# Nanobody variants against a pentatricopeptide repeat-containing protein

Target, a pentatricopeptide repeat-containing protein from Pentapetalae (possibly a single domain): MVMKGLVPSVVTYNLLINGWCKNGDVDKAVTCLSRIVGEAREPNVITYTMLIGGLCNAGRIDDALMIWNNMAKIGCAPNRITFNTLVTGLCKCGRTAEAVVYLREMEEKGMKPEIPVYSAVMCALISKLNLPNAT

Starting nanobody (VHH): QVQLQESGGGLVQAGGSLRLSCAASGRTFSNYRMGWFRQAPGTEREFVAAILWSNGNTYYADSVKGRFTISIDKAKNTVYLQMNSLKPEDTAVYYCAANRLNSRYALYDYWGQGTQVTVSS

In silico complex, binder last:
């Protein structure tokens, strides 16, 4: 419970969001987001990256993409961690073709993907090749 | 269906003042956060100010704090941005945006077309 005279900062809400996302309680993390904006404060790239990660881990990838698209609209540029989080999430959900698109966007923006991100995409692509159409 | 239309942009000399208006229509805004954003050519869009429709609570970017005032006229369904002590770096297209507080993920889902503000030195 937060008393009106003791409203937490965006940094404090980000710590709570991280905790909820790590516990798999994405809906509680969304409640924290709603409190940030309901107190007329602006979430930052850290806020959105953690939510994208939590949503991906919960299998709610379309919701993560909705947040991603809103970041573009408000000029909250994704950073390397944001891209890594989305690409990895897409691979985990079997949406590997989309992951490749975002990986290339990351490279076009001058952000060299880290080896674990490349590995996740390559492993996902290889998995699809090892499941050929049986006819 | 929410519609936002900005007006009041124009050319003004440094040190001058300008008031932007954002006419909002299409529903009741009592549970909305209204915001102003701006984008100069070749830059990322940036947050300027926000106001909660219900209680009038406001938040400002550090770069405009003390110079800009966001306000609402509930009877006209209009959000204002009063811009004082304008500087050439305030030159940008200014966008009005709206966020329904109870929406999933609390995103700015509604945007105006923008109004140009040019501050000459």
């Amino acid at each position: 419970m937060v008393m009106k005279g003791l409203v937490p900062s965006v940094v404090t809400y980000n710590l709570l969001i991280n905790g909820w996302c790590k516990n798999g309680d994405v809906d509680k993390a969304v409640t924290c987001l709603s409190r940030i904006v309901g107190e007329a404060r602006e979430p930052n790239v850290i806020t959105y990256t953690m939510l994208i990660g939590g949503l991906c881990n919960a299998g709610r990838i379309d919701d993560a993409l909705m947040i991603w698209n809103n970041m573009a609209k408000i000029g909250c540029a994704p950073n390397r961690i944001t891209f890594n989080t989305l690409v990895t999430g897409l691979c985990k959900c079997g949406r590997t073709a989309e992951a490749v698109v975002y990986l290339r966007e990351m490279e076009e923006k001058g952000m060299k993907p880290e080896i674990p991100v490349y590995s996740a995409v390559m492993c996902a692509l290889i998995s699809k090749l090892n499941l050929p159409n049986a006819t | 269906q929410v519609q936002l239309q900005e007006s009041g942009g124009g050319l003004v000399q440094a040190g001058g003042s300008l008031r932007l208006s954002c006419a909002a229509s299409g529903r009741t805004f009592s549970n909305y956060r209204m915001g102003w954003f701006r984008q100069a050519p070749g830059t990322e869009r940036e947050f300027v100010a926000a106001i909660l429709w219900s209680n009038g609570n406001t938040y400002y970017a550090d770069s405009v704090k003390g110079r800009f005032t966001i306000s609402i006229d509930k009877a006209k369904n209009t959000v204002y941005l009063q811009m004082n002590s304008l500087k050439p770096e305030d030159t940008a297209v200014y966008y009005c945006a709206a966020n329904r507080l109870n929406s999933r993920y609390a995103l700015y889902d509604y945007w105006g077309q923008g109004t140009q503000v040019t501050v000459s030195s």

The site was mostly helical. It comprised a hydrophobic surface (target Val30, Leu33, Val37, Leu55, Met66, Ile67 and Ile74), polar and charged residues such as Asp27, Arg60, Asp63 and Asn70, and a loop carrying Ala40, Arg41 and Glu42. Numbering runs sequentially along each chain and follows no antibody scheme.

Each variant was a mutation of the best nanobody so far, called the reference. All structures and binding changes were computed, and none was checked by measurement.

1. Y105L. Binder Tyr105, in CDR3, lay against target Val30, Leu55, Asp63 and Ile67 and hydrogen-bonded to Arg60 and Asp63. The predicted effect on binding, judged against the reference, was neutral, and the starting design was kept. Leucine made neither hydrogen bond but covered target Val30, Asp63, Met66 and Ile67, while binder Leu52, Leu101 and Ala106 picked up contacts elsewhere. Hydrophobic coverage seemed to matter more here than the hydroxyl, although those other gains may have offset a loss.

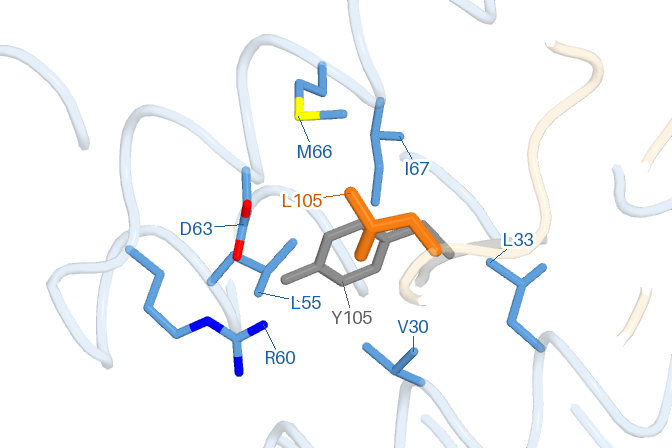
Y105L with the old side chain in gray, the new one in orange and target residues in blue, including Val30, Arg60, Asp63, Met66 and Ile67. Throughout, dashed lines are the polar contacts of just the one model drawn; the discussion ignores those that don't recur across predictions.

2. R33W. Binder Arg33, in CDR1, formed a salt bridge with target Glu42, hydrogen-bonded to the Arg41 backbone and rested on Val37. The mutation was expected to weaken binding severely and was dropped. The variant could not be placed reliably on the target. A rigid, uncharged indole cannot form the salt bridge, which probably contributed.

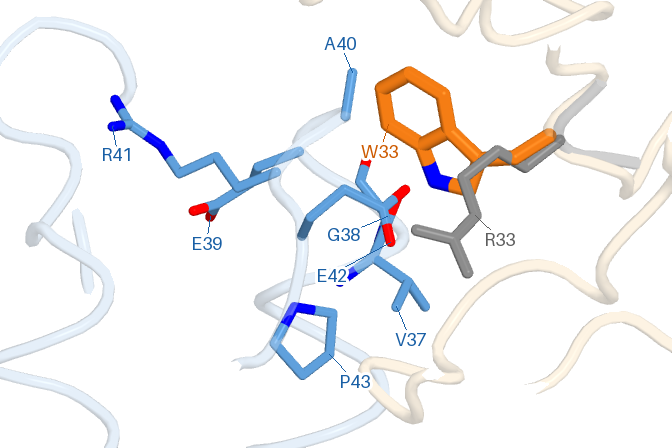
R33W laid onto the reference pose, beside target Val37, Arg41 and Glu42.

3. R33V. A small branched side chain replaced the same arginine, which linked the binder to target Val37, Arg41 and Glu42. The prediction marked this as probably a much worse binder, so arginine stayed. No dependable binding geometry emerged. Since valine fared as poorly as tryptophan, the loss of arginine's charge and reach was a likelier cause than crowding alone.

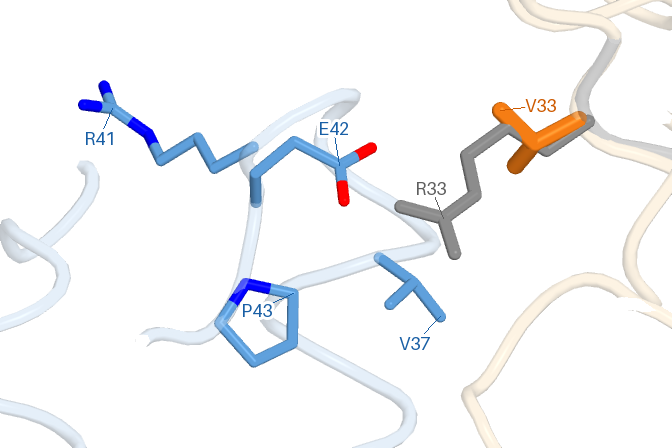
R33V superimposed on the reference pose, with target Val37, Arg41, Glu42 and Pro43.

4. R104G. Binder Arg104, in CDR3, paired with target Asp63 but also sat near the positive charge of Arg60. With R104G, the computed affinity fell, and the reference was unchanged. Glycine only grazed target Val30 and Leu33. Any relief from repulsion was apparently outweighed by lost attraction to acidic residues or by a more flexible loop.

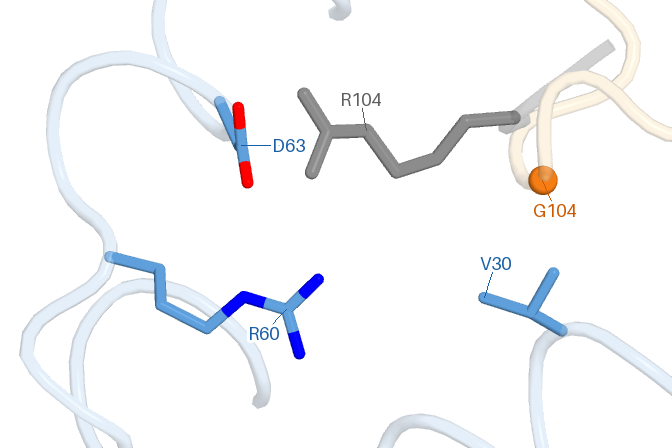
R104G near target Val30, Arg60 and Asp63.

5. N99L. Binder Asn99, in CDR3, made only marginal contact with target Val37. The modelled effect on binding was an improvement, and the N99L variant became the reference. Leucine settled against Val37, and binder Arg33 gained a hydrogen bond to that residue's backbone. A hydrocarbon side chain probably suited the valine better than a polar amide, which is costly to shield from water without a bonding partner.

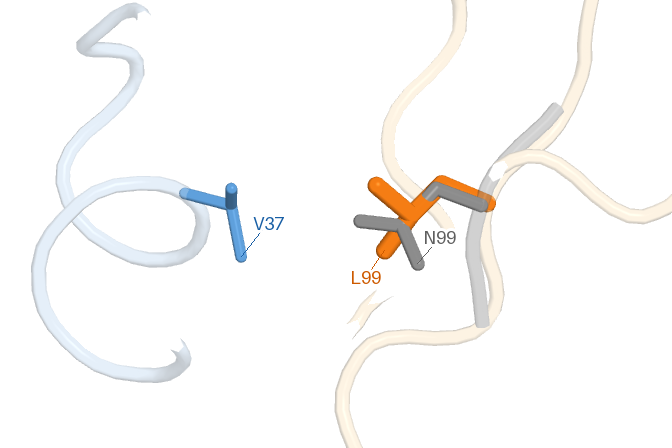
N99L next to target Val37.

6. Y108H. In the new reference, binder Tyr108 of CDR3 lightly brushed target Glu42, Asn70 and Ile74. Y108H was expected to weaken binding greatly and was not kept. The modelled complex was too uncertain to assign contacts, and the tyrosine's faint ones did not explain so large a loss. Its ring may have supported the shape of CDR3 in a way the smaller, more polar histidine could not.

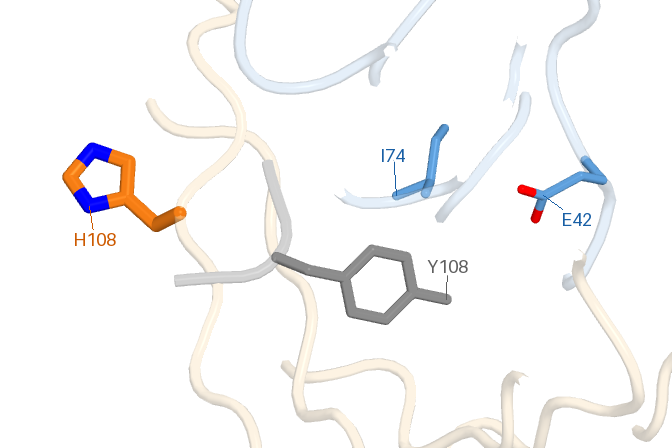
Y108H laid onto the reference pose, with target Glu42 and Ile74.

7. R33Y. Binder Arg33 now hydrogen-bonded to the backbones of target Val37 and Arg41, while still lying against Val37 and pairing with Glu42. The variant was computed to be a far poorer binder and was set aside. It had no trustworthy placement on the target. A ring with one hydroxyl was apparently no substitute for a charged guanidinium group able to donate several hydrogen bonds.

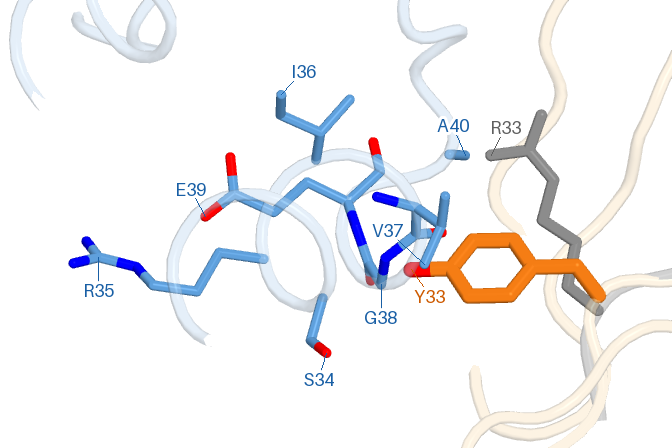
R33Y overlaid on the reference pose, along the target stretch from Ser34 to Ala40.

8. L52W. Binder Leu52, in CDR2, sat against target Gly38, Glu39 and Ala40. With L52W, the predicted affinity fell sharply, so leucine was retained. Tryptophan still met Gly38 and Ala40, but binder Leu101 came away from target Val37. Binder Ser103 gained a backbone hydrogen bond to target Ser34, and binder Arg104 a salt bridge to target Asp27. The bulky ring may have shifted the nanobody, at a cost those polar contacts did not repay.

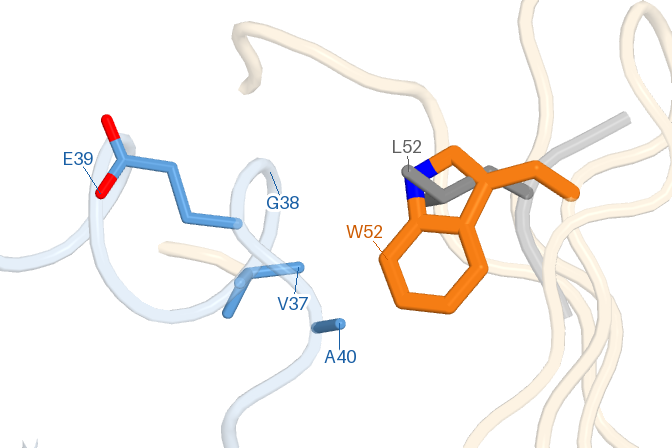
L52W beside target Val37, Gly38, Glu39 and Ala40.

9. A106V. Binder Ala106, in CDR3, rested on target Val37. The predicted effect on binding was a reduction, and the mutation was discarded. Valine reached both target Leu33 and Val37, and its backbone hydrogen-bonded to Asn70. Binder Arg104 paired with target Asp27, while framework Trp111 of the binder lost contact with target Lys73. These mostly added contacts did not readily explain the result; the β-branched side chain may have strained the loop.

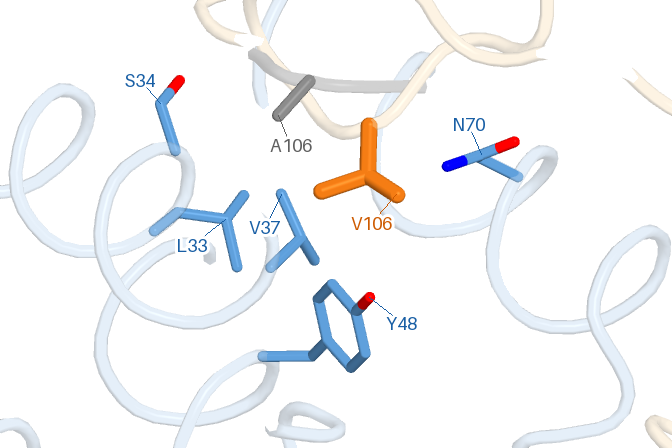
A106V among target Leu33, Ser34, Val37, Tyr48 and Asn70.

10. R33D. This reversed the charge of the binder residue that bridged to target Glu42 and bonded to the Val37 and Arg41 backbones. R33D was expected to weaken binding drastically and was rejected. No reliable bound structure was obtained. Aspartate would probably repel Glu42 and could not donate those hydrogen bonds. Like tryptophan, valine and tyrosine, it lacked a long, positively charged side chain.

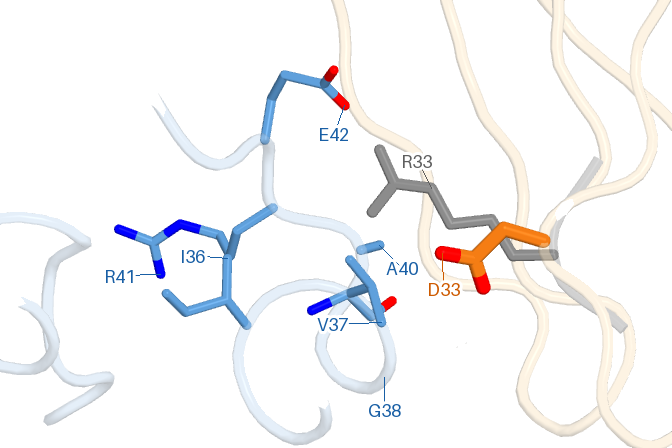
R33D placed on the reference pose, near target Val37, Ala40, Arg41 and Glu42.

11. Y59D. Binder Tyr59, in CDR2, lay across target Ala40, Arg41 and Glu42. The prediction pointed to a worse binder, and the reference stood. Aspartate scarcely reached those residues, although binder Arg33 gained contact with target Ala40. The likely costs were losing a broad aromatic surface and bringing a negative charge near Glu42.

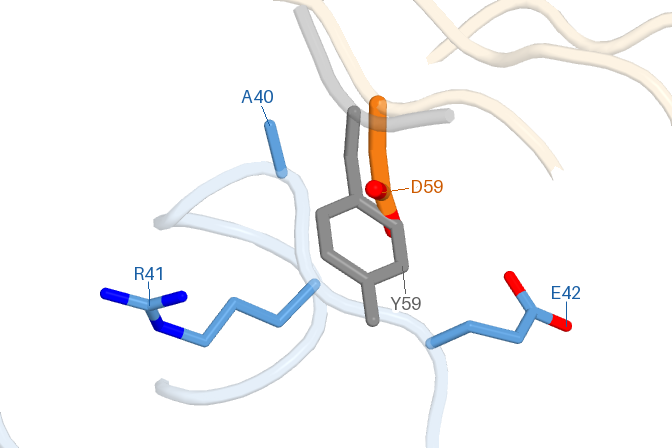
Y59D by the target loop residues Ala40, Arg41 and Glu42.

12. Y105G. Binder Tyr105 covered target Val30, Leu55, Asp63, Met66 and Ile67 and hydrogen-bonded to Asp63. With Y105G, the modelled affinity dropped steeply, and tyrosine was kept. Glycine offered only a backbone hydrogen bond to target Asn70. Together with the neutral leucine variant, this suggested that the patch needed filling by a sizeable hydrophobic side chain, not necessarily an aromatic one.

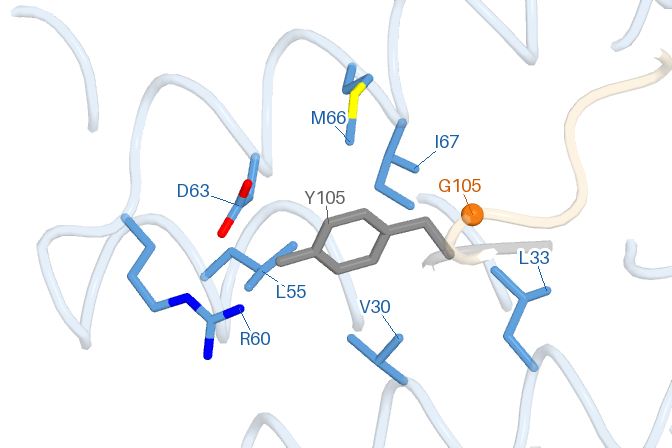
Y105G with surrounding target residues including Val30, Leu55, Asp63, Met66 and Ile67.

13. R104D. In this reference, binder Arg104 had only a glancing contact with target Asp63. The computed effect on binding was a reduction, so the mutation was not carried forward. Aspartate just skimmed target Val30. Direct contacts explained little, but both glycine and aspartate removed a positive charge that may have been useful near target Asp27 and Asp63.

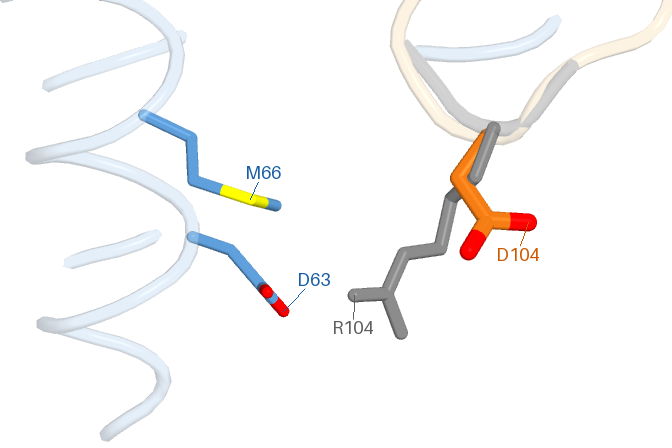
R104D with target Asp63 and Met66.

14. L52Y. The binder's Leu52 contacted target Gly38, Glu39 and Ala40, where a helix gave way to the loop. L52Y was expected to weaken binding substantially and was dropped. Tyrosine touched Gly38 and Ala40 and hydrogen-bonded to the target backbone at Val37 and Ala40. As with tryptophan, binder Arg104 paired with target Asp27 and binder Leu101 lost target Val37. The repeated pattern suggested that a large ring here displaced useful CDR3 packing.

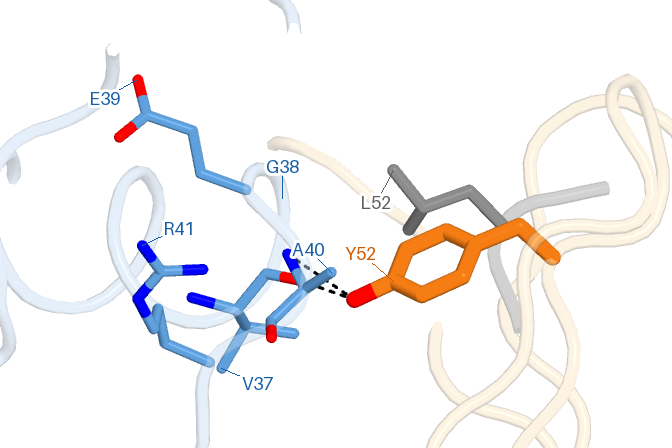
L52Y along the target segment from Val37 to Arg41.

15. N57R. Binder Asn57, in CDR2, was only just in contact with target Ala40. The change was predicted to be about neutral, and asparagine remained. Arginine leaned on Ala40 but also approached the like charge of target Arg41, so added packing and repulsion may have cancelled.

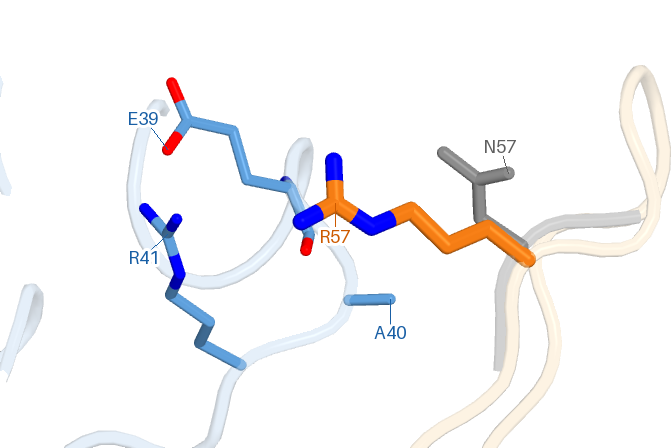
N57R near target Glu39, Ala40 and Arg41.

16. N31S. Binder Asn31, in CDR1, had no persistent contact with the target. With N31S, the predicted affinity stayed about where it was, and the reference was retained. Serine did not engage the target either, consistent with a position outside the interface. Binder Ala106 lost its contact with target Val37 at no evident cost.

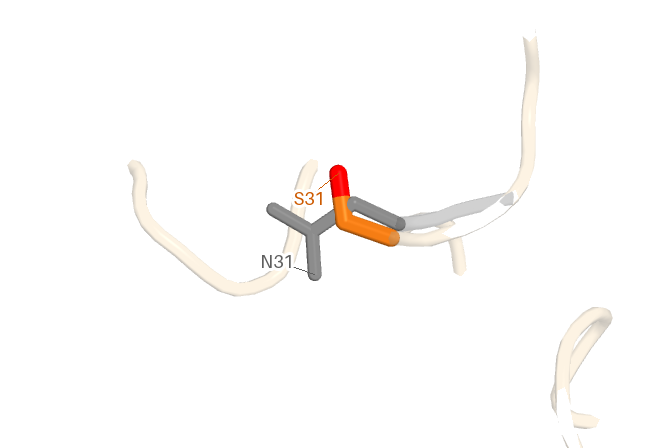
N31S, with no target residue close enough to be drawn.

17. A106P. The methyl group of binder Ala106 lay against target Val37. The predicted effect on binding was an improvement, and this variant became the reference. Proline fitted against target Leu33, Ser34 and Val37. Binder Leu107 gained contact with target Ile67, and the backbone of binder Tyr108 hydrogen-bonded to target Asn70. Valine had also reached Leu33 yet fared worse, so proline's compact ring and restricted backbone probably mattered more than added hydrophobic surface alone.

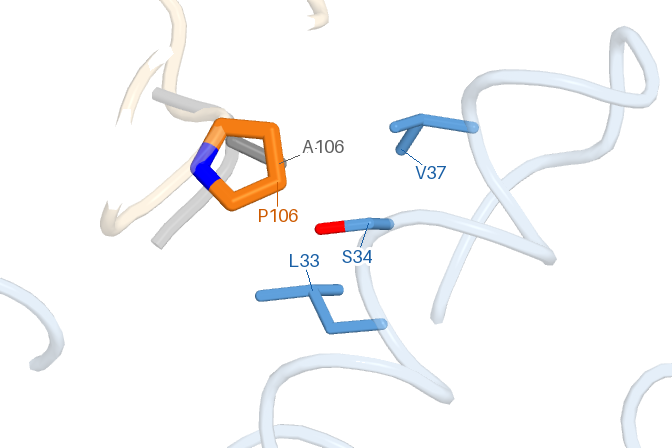
A106P beside target Leu33, Ser34 and Val37.

The best design overall was N99L+A106P. It was predicted to bind far better than the starting nanobody, and its interface was modelled with confidence.

Final sequence: QVQLQESGGGLVQAGGSLRLSCAASGRTFSNYRMGWFRQAPGTEREFVAAILWSNGNTYYADSVKGRFTISIDKAKNTVYLQMNSLKPEDTAVYYCAALRLNSRYPLYDYWGQGTQVTVSS

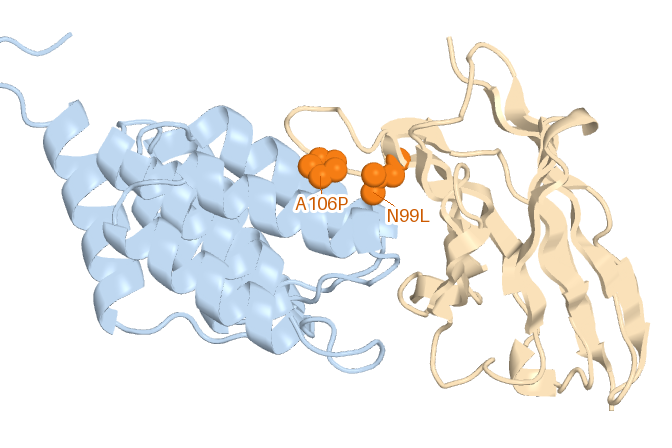
The whole final complex, with the target in pale blue, the binder in pale orange and the side chains changed by N99L+A106P as orange spheres.

The predictions favored a binder that held the target's Ala40–Glu42 loop while covering the neighboring hydrophobic helices. At the loop, binder position 33 called for arginine, which paired with target Glu42 and bonded to the backbone; the aromatic, small hydrophobic and acidic replacements all caused large predicted losses. Binder position 59 did better with tyrosine than aspartate, and position 52 with leucine than a large aromatic ring.

On the helices, the predictions favored nonpolar CDR3 side chains around target Val37, supplied by binder Leu99, Leu101 and Pro106. Binder position 105 needed hydrophobic bulk, from tyrosine or leucine, while tyrosine was preferred to histidine at 108 and arginine to glycine or aspartate at 104. Binder Leu107 and the framework residues Phe37, Arg45, Phe47 and Trp111 also contacted the target but, like Leu101, were not varied. Binder positions 31 and 57 each tolerated the one change tried.

The binder changes to avoid, by these predictions, were replacing Arg33, putting large rings at 52, acids at 59 or 104, glycine at 104 or 105, valine at 106 or histidine at 108. Extra hydrogen bonds and salt bridges did not rescue variants that gave up existing packing.